Shaping a nanobody against a Kribbella WXG100 protein

The target is a WXG100 family type VII secretion target from Kribbella, or possibly one domain of it.

Target sequence: MGNVPHPLRTYLLELQKSVQGVQQQLTGKLDRPHKNFAAGNIWAGPTADRWGTRLSDQRTSYNTELNRLGNEVAERLAKTPATCTEEEATDWKRRLGLA

The site is mostly helical. It combines hydrophobic side chains (Leu8, Tyr11, Leu12, Leu15, Leu69, Val73, Trp92, Leu96) with basic ones (Arg68, Arg76, Lys79, Arg94, Arg95) and acidic ones (Glu65, Glu72, Glu87, Asp91).

Starting nanobody: QVQLQESGGGLVQAGGSLRLSCAASGGTSRISTMAWFRQAPGKAREFAAGINVRTGSTDYEDSVKGRFTISRDNAKNTMYLQMNSLKPEDTAVYYCAAEVSLLGIIDYDEEEYDYWGKGTQVTVSS

Computed backbone of the complex, before any changes:
Amino acid sequence: MGNVPHPLRTYLLELQKSVQGVQQQLTGKLDRPHKNFAAGNIWAGPTADRWGTRLSDQRTSYNTELNRLGNEVAERLAKTPATCTEEEATDWKRRLGLA
Amino acid sequence: QVQLQESGGGLVQAGGSLRLSCAASGGTSRISTMAWFRQAPGKAREFAAGINVRTGSTDYEDSVKGRFTISRDNAKNTMYLQMNSLKPEDTAVYYCAAEVSLLGIIDYDEEEYDYWGKGTQVTVSS
Repeated sequence: MGNVPHPLRTYLLELQKSVQGVQQQLTGKLDRPHKNFAAGNIWAGPTADRWGTRLSDQRTSYNTELNRLGNEVAERLAKTPATCTEEEATDWKRRLGLA
Repeated sequence: QVQLQESGGGLVQAGGSLRLSCAASGGTSRISTMAWFRQAPGKAREFAAGINVRTGSTDYEDSVKGRFTISRDNAKNTMYLQMNSLKPEDTAVYYCAAEVSLLGIIDYDEEEYDYWGKGTQVTVSS
């Protein structure tokens, strides 16, 4: 039974918000310029087409990894208690670099 | 499929040294943390040392701090545990473990580790 907020839980909640924020901004920023690049409107020729395809593949890869991180954060958060002992909290802050 | 193989265990006099190796093979690209756990006779298996393979950060259980050094050769996918100033209470089966995670936390709980070696015996005589 603990009596202080669990630092790992706090860390994971903040990380979850950051992941969700990046997901939202990445989607918004990439949709507009990505459509222009993917459609070849700014670039011409076979090299431009491969560049547009490469940018789209990189966006998909980033989104996939970002989603995996979000899922992993959610899973760990679900099994992290809301509170812990003061000794456990001190140890967790050291492990997370929050000393 | 990740496979872990320990080596370097044996019998050593108190005050002596041993170096353990753990070779990782298979789909190792997603491993974030590698660790050594140990199980003394009649006791639970417990964390001894860990390393974040991406950053090189290390962590140690208090009783081995200053005597044990964990390291990794990225090119060989091999983790090492240099054990100096060995004591009889260091007698245990030492297990190599690996965790697949994006969080980058060196976990103390064995439940968080996805892959395990079969263990190597270290015996320290008085």

Numbering is sequential along each chain, with no antibody scheme, and every substitution is in the nanobody, which initially binds in the model mainly through its CDR3 loop. All structures and effects on binding here are a prediction model's presumably reasonable guesses, and none has been measured.

Problem: What do S57D, S101R and D107E do to the starting design? Ser57 in CDR2 has no lasting contact. In CDR3, Ser101 hydrogen-bonds to the target's Glu72, and Asp107 forms a salt bridge with its Arg76.

Solution: Predicted affinity rises, and this variant becomes the running best. Asp57 stays free, Arg101 rests against Glu72, and Glu107 keeps the bridge. The binder's Leu103 gains a backbone hydrogen bond to Glu72, suggesting a better-seated loop, though no single substitution can take the credit.

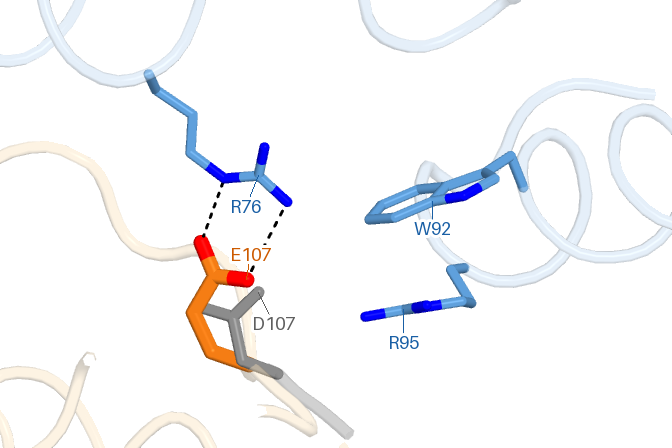
D107E near the target's Arg76, Trp92 and Arg95, with the old side chain gray, the new one orange and target residues blue. Only one of the repeated predictions is pictured each time, with dashes for its possible hydrogen bonds; the text follows the consensus of the predictions, so the two can differ.

Problem: How do R101N, E107D and Y108H fare? Arg101 meets the target's Glu72, Glu107 pairs with Arg76, and Tyr108, also in CDR3, hydrogen-bonds to Arg94 and lies against Arg95.

Solution: The variant is a poorer predicted binder. Asp107 keeps the bridge, but Asn101 only grazes Glu72, His108 touches just Arg95, and Leu103's backbone bond disappears. Shorter side chains may hold the loop less securely.

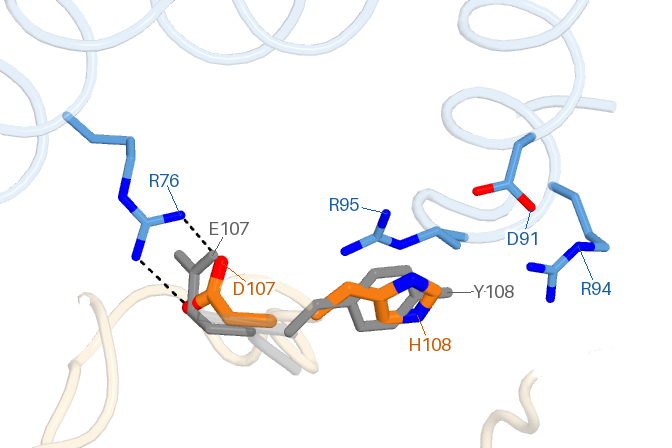
Y108H and E107D with the target's Arg76, Asp91, Arg94 and Arg95.

Problem: What about L102N, L103E, E107Y and Y108E? The CDR3 leucines both bond through their backbones to the target's Glu72, with Leu102 touching Arg68 and Leu69, and Leu103 touching Leu12, Glu72 and Arg76. Glu107 and Tyr108 hold Arg76, Arg94 and Arg95.

Solution: Predicted affinity falls sharply, and the model cannot place the binder reliably. Polar groups probably suit the target's leucines poorly, and tyrosine cannot form a salt bridge.

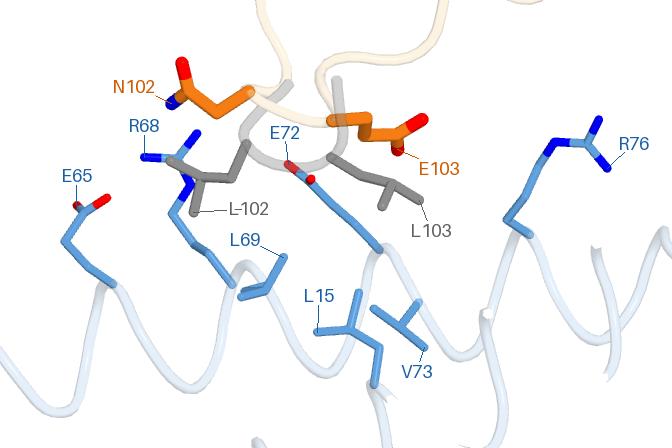
L103E and L102N laid onto the earlier pose, near the target's Arg68, Leu69, Glu72 and Arg76.

Problem: What follows from R30S, R101E, L103Y and E107D? Arg30 in CDR1 sits near the target's similarly charged Arg68. Arg101 and Leu103 flank Glu72, and Glu107 bridges to Arg76.

Solution: The set is predicted to be very harmful, leaving no trustworthy pose. Glu101 may repel Glu72, and tyrosine may be too bulky for Leu103's place.

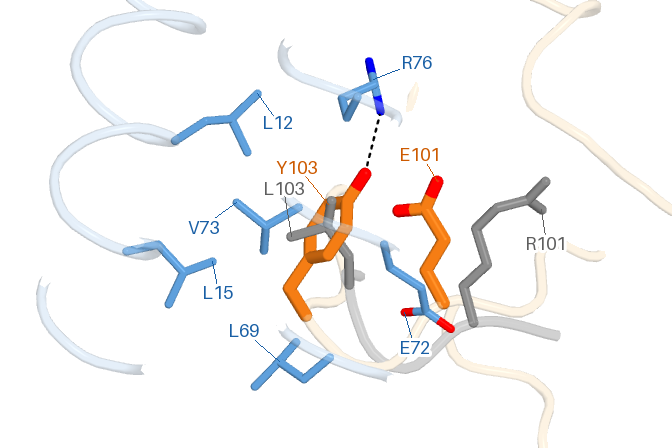
L103Y and R101E with the target's Leu12, Leu69, Glu72 and Arg76.

Problem: What does L102A do alone? Leu102 lies against the target's Arg68 and Leu69 and bonds to Glu72.

Solution: It is expected to reduce affinity. Alanine keeps the backbone bond and Leu69 but loses Arg68, which may explain the cost in this background.

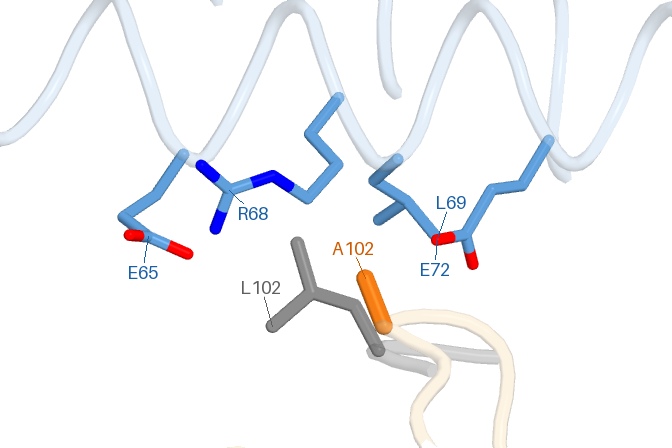
L102A with the target's Glu65, Arg68, Leu69 and Glu72.

Problem: How do L103P, I106R and Y108L compare? Leu103 touches the target's Leu12, Glu72 and Arg76. Ile106 in CDR3 has a backbone bond to Arg95, and Tyr108 meets Arg94 and Arg95.

Solution: Predicted affinity falls, and the pose moves. Pro103 touches Leu15 and bonds through its backbone to Tyr11, while Arg106 and Leu108 contact Arg95. Arg101 gains a bridge to Glu72, but Leu102 trades its old contacts for packing against Glu72 and Val73. Proline lacks a backbone NH, which may unseat the loop.

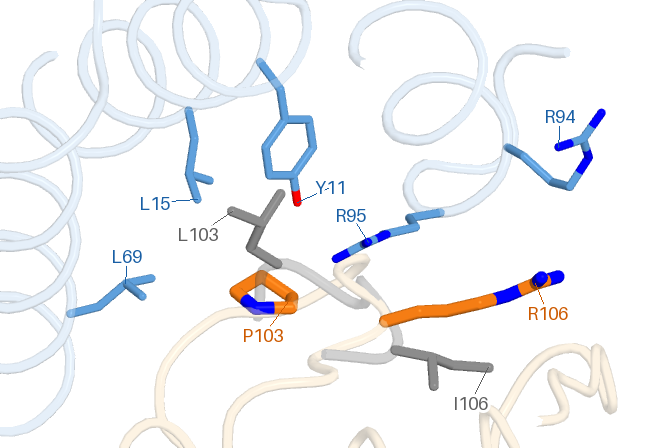
L103P and I106R, with the old binder laid onto the new pose, near the target's Tyr11, Leu15 and Arg95.

Problem: What happens with R30Y, L102M, I105F and Y108L? Arg30 is near the target's Arg68, Leu102 touches Arg68 and Leu69, Ile105 in CDR3 touches Trp92, and Tyr108 meets Arg94 and Arg95.

Solution: This is a much poorer predicted binder. Phe105 reaches Leu8, Tyr11, Trp92 and Leu96, yet Tyr30 has no steady partner, Met102 keeps only Leu69 and Leu108 only Arg95. Leu103 loses Leu12 and its backbone bond, so the added bulk may pry it away.

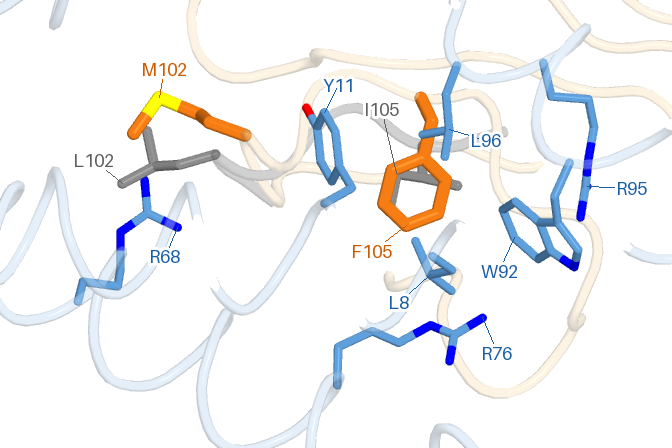
L102M and I105F with the target's Leu8, Tyr11, Arg68, Trp92 and Leu96.

Problem: What is the effect of R30K, L103T, I106V and E107P? Arg30 neighbors the target's Arg68, Leu103 touches Leu12, Glu72 and Arg76, Ile106 bonds to Arg95, and Glu107 pairs with Arg76.

Solution: A large drop in affinity is predicted, with no dependable placement. Threonine probably underfills the leucine's space, while proline removes a charge and constrains the backbone.

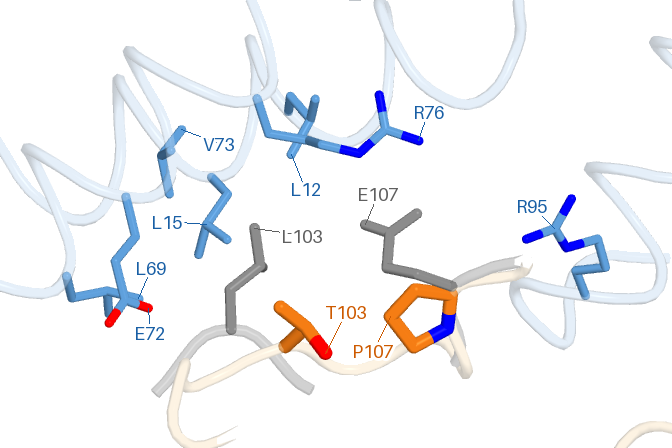
L103T and E107P laid onto the earlier pose, near the target's Leu12, Glu72 and Arg76.

Problem: Where do L102V, I105V, I106V and Y108S lead? The old residues contact the target's Arg68 and Leu69, Trp92, Arg95, and Arg94 and Arg95, respectively.

Solution: They are predicted to be harmless but bring no gain, so the running best stands. Val102 keeps its partners, Val105 moves to Leu96, Val106 touches Arg95 and Ser108 hydrogen-bonds to it. The binder's Asp62 approaches the acidic Glu87 and Asp91. These four positions appear to tolerate trimming together.

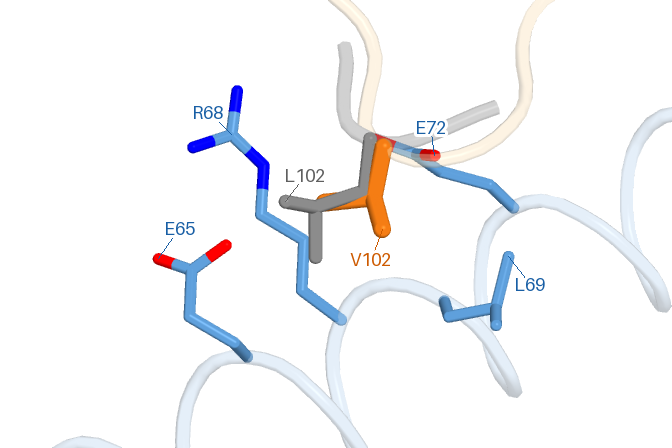
L102V with the target's Glu65, Arg68, Leu69 and Glu72.

Problem: What do R101N, E107D, D109R and E112D do? Arg101 touches the target's Glu72, and Glu107 bridges to Arg76. Further along CDR3, Asp109 is free and Glu112 bridges to Lys79.

Solution: They are expected to reduce affinity greatly, and the pose becomes uncertain. Shorter acids and an added arginine may match this basic surface poorly.

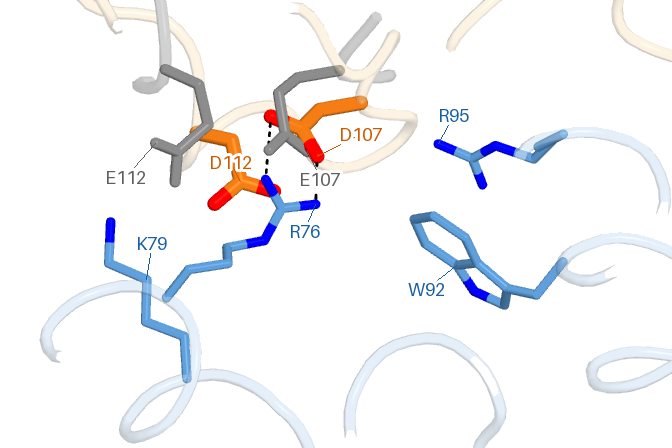
E107D and E112D with the target's Arg76, Lys79, Trp92 and Arg95.

Problem: What does D59G do alone? Asp59 in CDR2 forms a salt bridge with the target's Arg94.

Solution: It is predicted to be helpful and joins the running best. Gly59 only brushes Arg95, but Ile106 now lies against that arginine, and Tyr108 moves its hydrogen bond from Arg94 to Asp91. The freed space may let CDR3 settle, outweighing both the lost bridge and Asp62's approach to the target's Glu87.

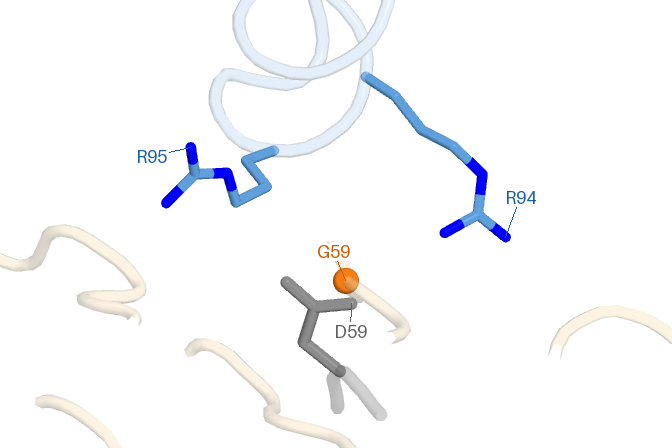
D59G with the target's Arg94 and Arg95.

Problem: How does L102A behave alongside Gly59? Leu102 now touches the target's Glu65, Arg68 and Leu69 and bonds to Glu72.

Solution: Predicted affinity is about unchanged, and the running best stays. This time alanine retains Arg68 as well as Leu69 and the backbone bond, perhaps explaining why it costs less.

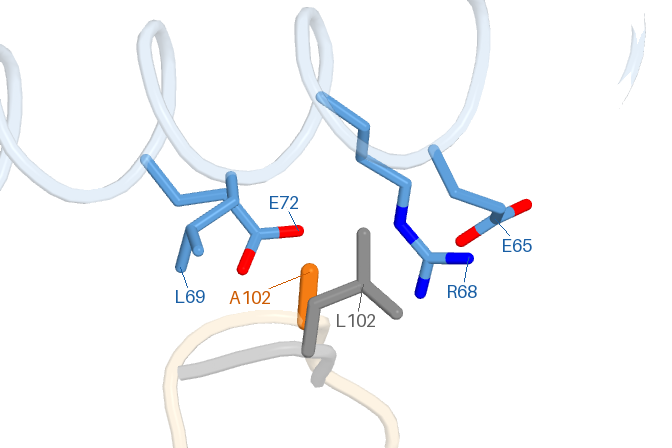
L102A with the target's Glu65, Arg68, Leu69 and Glu72.

Problem: What about Y108W? Tyr108 touches and hydrogen-bonds to the target's Asp91 and Arg95.

Solution: The substitution is predicted to be harmful. Tryptophan touches both but bonds to neither, suggesting that polar pairing matters more here than ring size.

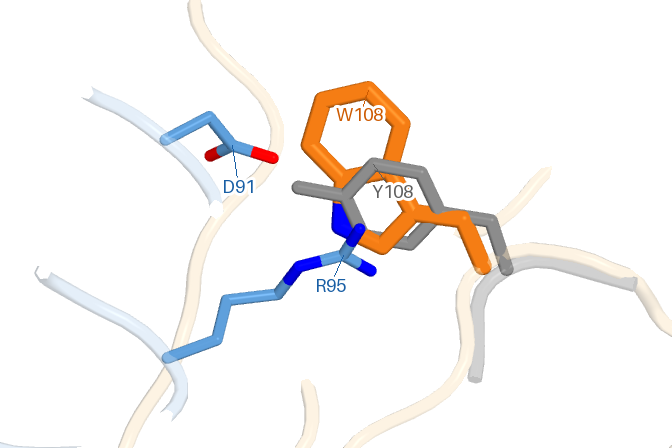
Y108W with the target's Asp91 and Arg95.

Problem: What comes of E99R, L102A, Y108D and D114N? Glu99 and Asp114 in CDR3 have no regular partners. Leu102 lies by the target's Glu65, Arg68 and Leu69, and Tyr108 bonds to Asp91 and Arg95.

Solution: The set is expected to enhance affinity, and all four enter the running best. Asp108 forms a salt bridge with Arg95, Ala102 keeps Arg68, Leu69 and its backbone bond, and Ile105 moves from Trp92 to Arg76. Arg99 and Asn114 remain free. The bridge is a plausible cause but is not isolated.

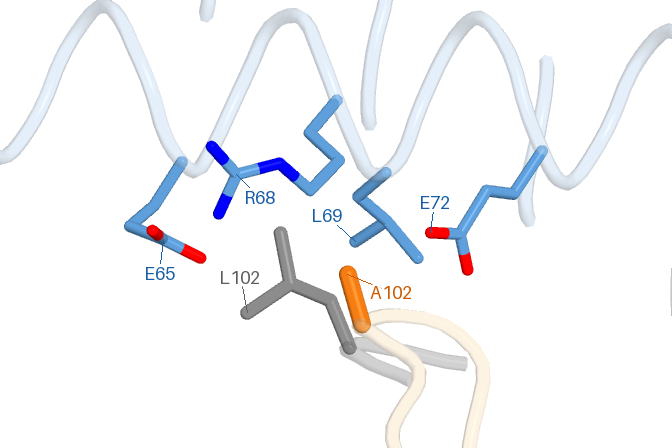
L102A with the target's Glu65, Arg68, Leu69 and Glu72.

Problem: How do R101S, G104A, E107D and D108Y fare? Arg101 touches the target's Glu72, Gly104 in CDR3 has no steady partner, and Glu107 and Asp108 bridge to Arg76 and Arg95.

Solution: Predicted affinity falls steeply. Ser101 bonds to Glu72, Ala104 stays free, Asp107 keeps its bridge with less packing, and Tyr108 returns to Asp91 and Arg95. Arg30 again nears Arg68. Losing the Arg95 bridge and glycine's flexibility may both contribute.

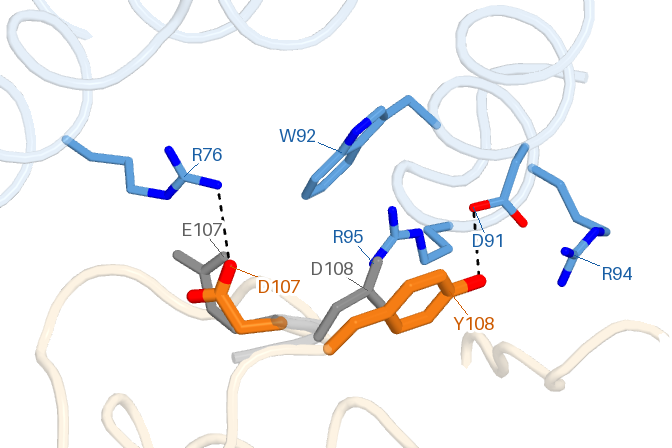
E107D and D108Y with the target's Arg76, Asp91 and Arg95.

Problem: What does G59P do? Gly59 just skims the target's Arg95.

Solution: The result is a poorer predicted binder. Pro59 and Asp108 gain packing against Arg95 while Ile106 loses it. As with aspartate, a side chain here may get in CDR3's way.

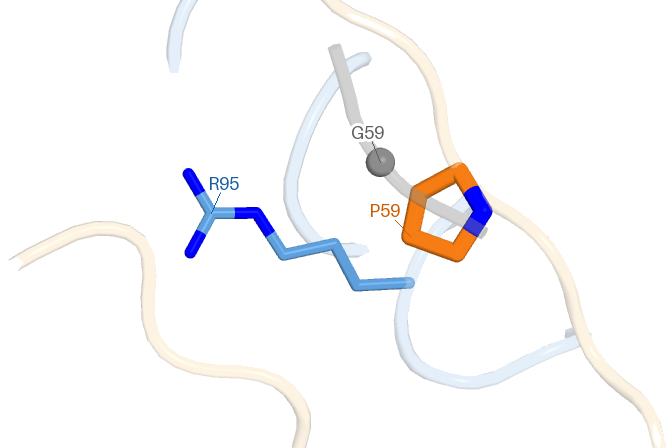
G59P with the target's Arg95.

Problem: What happens with L103I, I105T and I106V? Leu103 nestles among the target's Leu12, Leu69, Glu72, Val73 and Arg76. Ile105 touches Leu8 and Arg76, and Ile106 holds Arg95.

Solution: The set is predicted to be severely harmful, with no convincing pose. Val106 was tolerated earlier, so suspicion falls on isoleucine's different branching at 103 or threonine's polarity at 105.

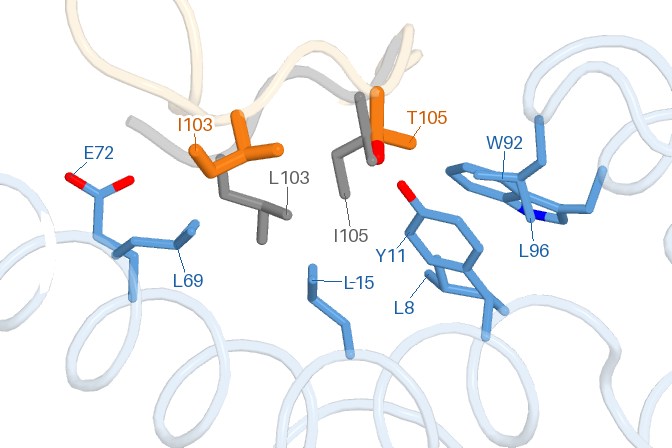
L103I and I105T laid onto the earlier pose, near the target's Leu8, Leu15, Leu69 and Glu72.

Problem: What does L103F do alone? Leu103 fills that same pocket and has a backbone bond to the target's Glu72.

Solution: Predicted affinity drops substantially. Phenylalanine adds Leu15 but loses Arg76 and the backbone bond. The ring probably displaces the loop, so hydrophobicity alone seems insufficient.

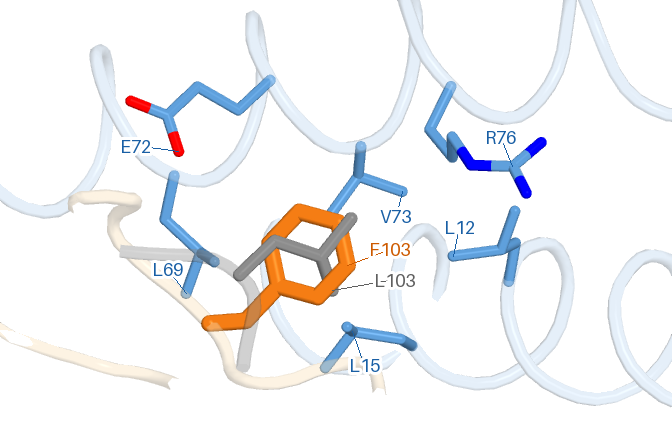
L103F with the target's Leu12, Leu15, Leu69, Glu72, Val73 and Arg76.

The overall best carries S57D, D59G, E99R, S101R, L102A, D107E, Y108D and D114N. It is a far better predicted binder than the start, with a confidently modelled interface.

Final nanobody: QVQLQESGGGLVQAGGSLRLSCAASGGTSRISTMAWFRQAPGKAREFAAGINVRTGDTGYEDSVKGRFTISRDNAKNTMYLQMNSLKPEDTAVYYCAARVRALGIIEDDEEEYNYWGKGTQVTVSS

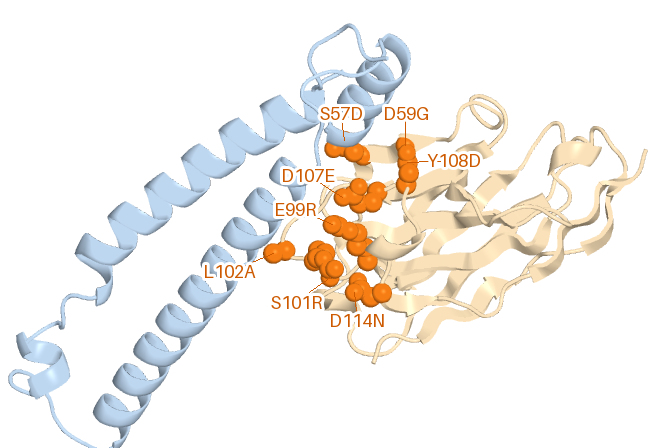
The final complex, with the target pale blue, the binder pale orange and side chains that differ from the start as orange spheres.

The predictions favor an interface carried by CDR3 positions 101 to 108. At its center is Leu103, fitted among the target's Leu12, Leu69, Val73 and Arg76, with the backbones of 102 and 103 bonded to Glu72. Every variant replacing this leucine is a poorer predicted binder, although only phenylalanine is tested alone.

Around it, the predictions favor arginine at 101 beside the target's Glu72, a small or medium aliphatic residue at 102, and aliphatic residues at 105 and 106. Glu107 and Asp108 supply acids for the target's Arg76 and Arg95, though their individual benefits are not isolated. Glycine at 59 appears to leave useful room. The choices to avoid are a different shape or polarity at 103, tryptophan at 108, and aspartate or proline at 59, along with extra bulk that gains contacts at the expense of the backbone bonds to Glu72.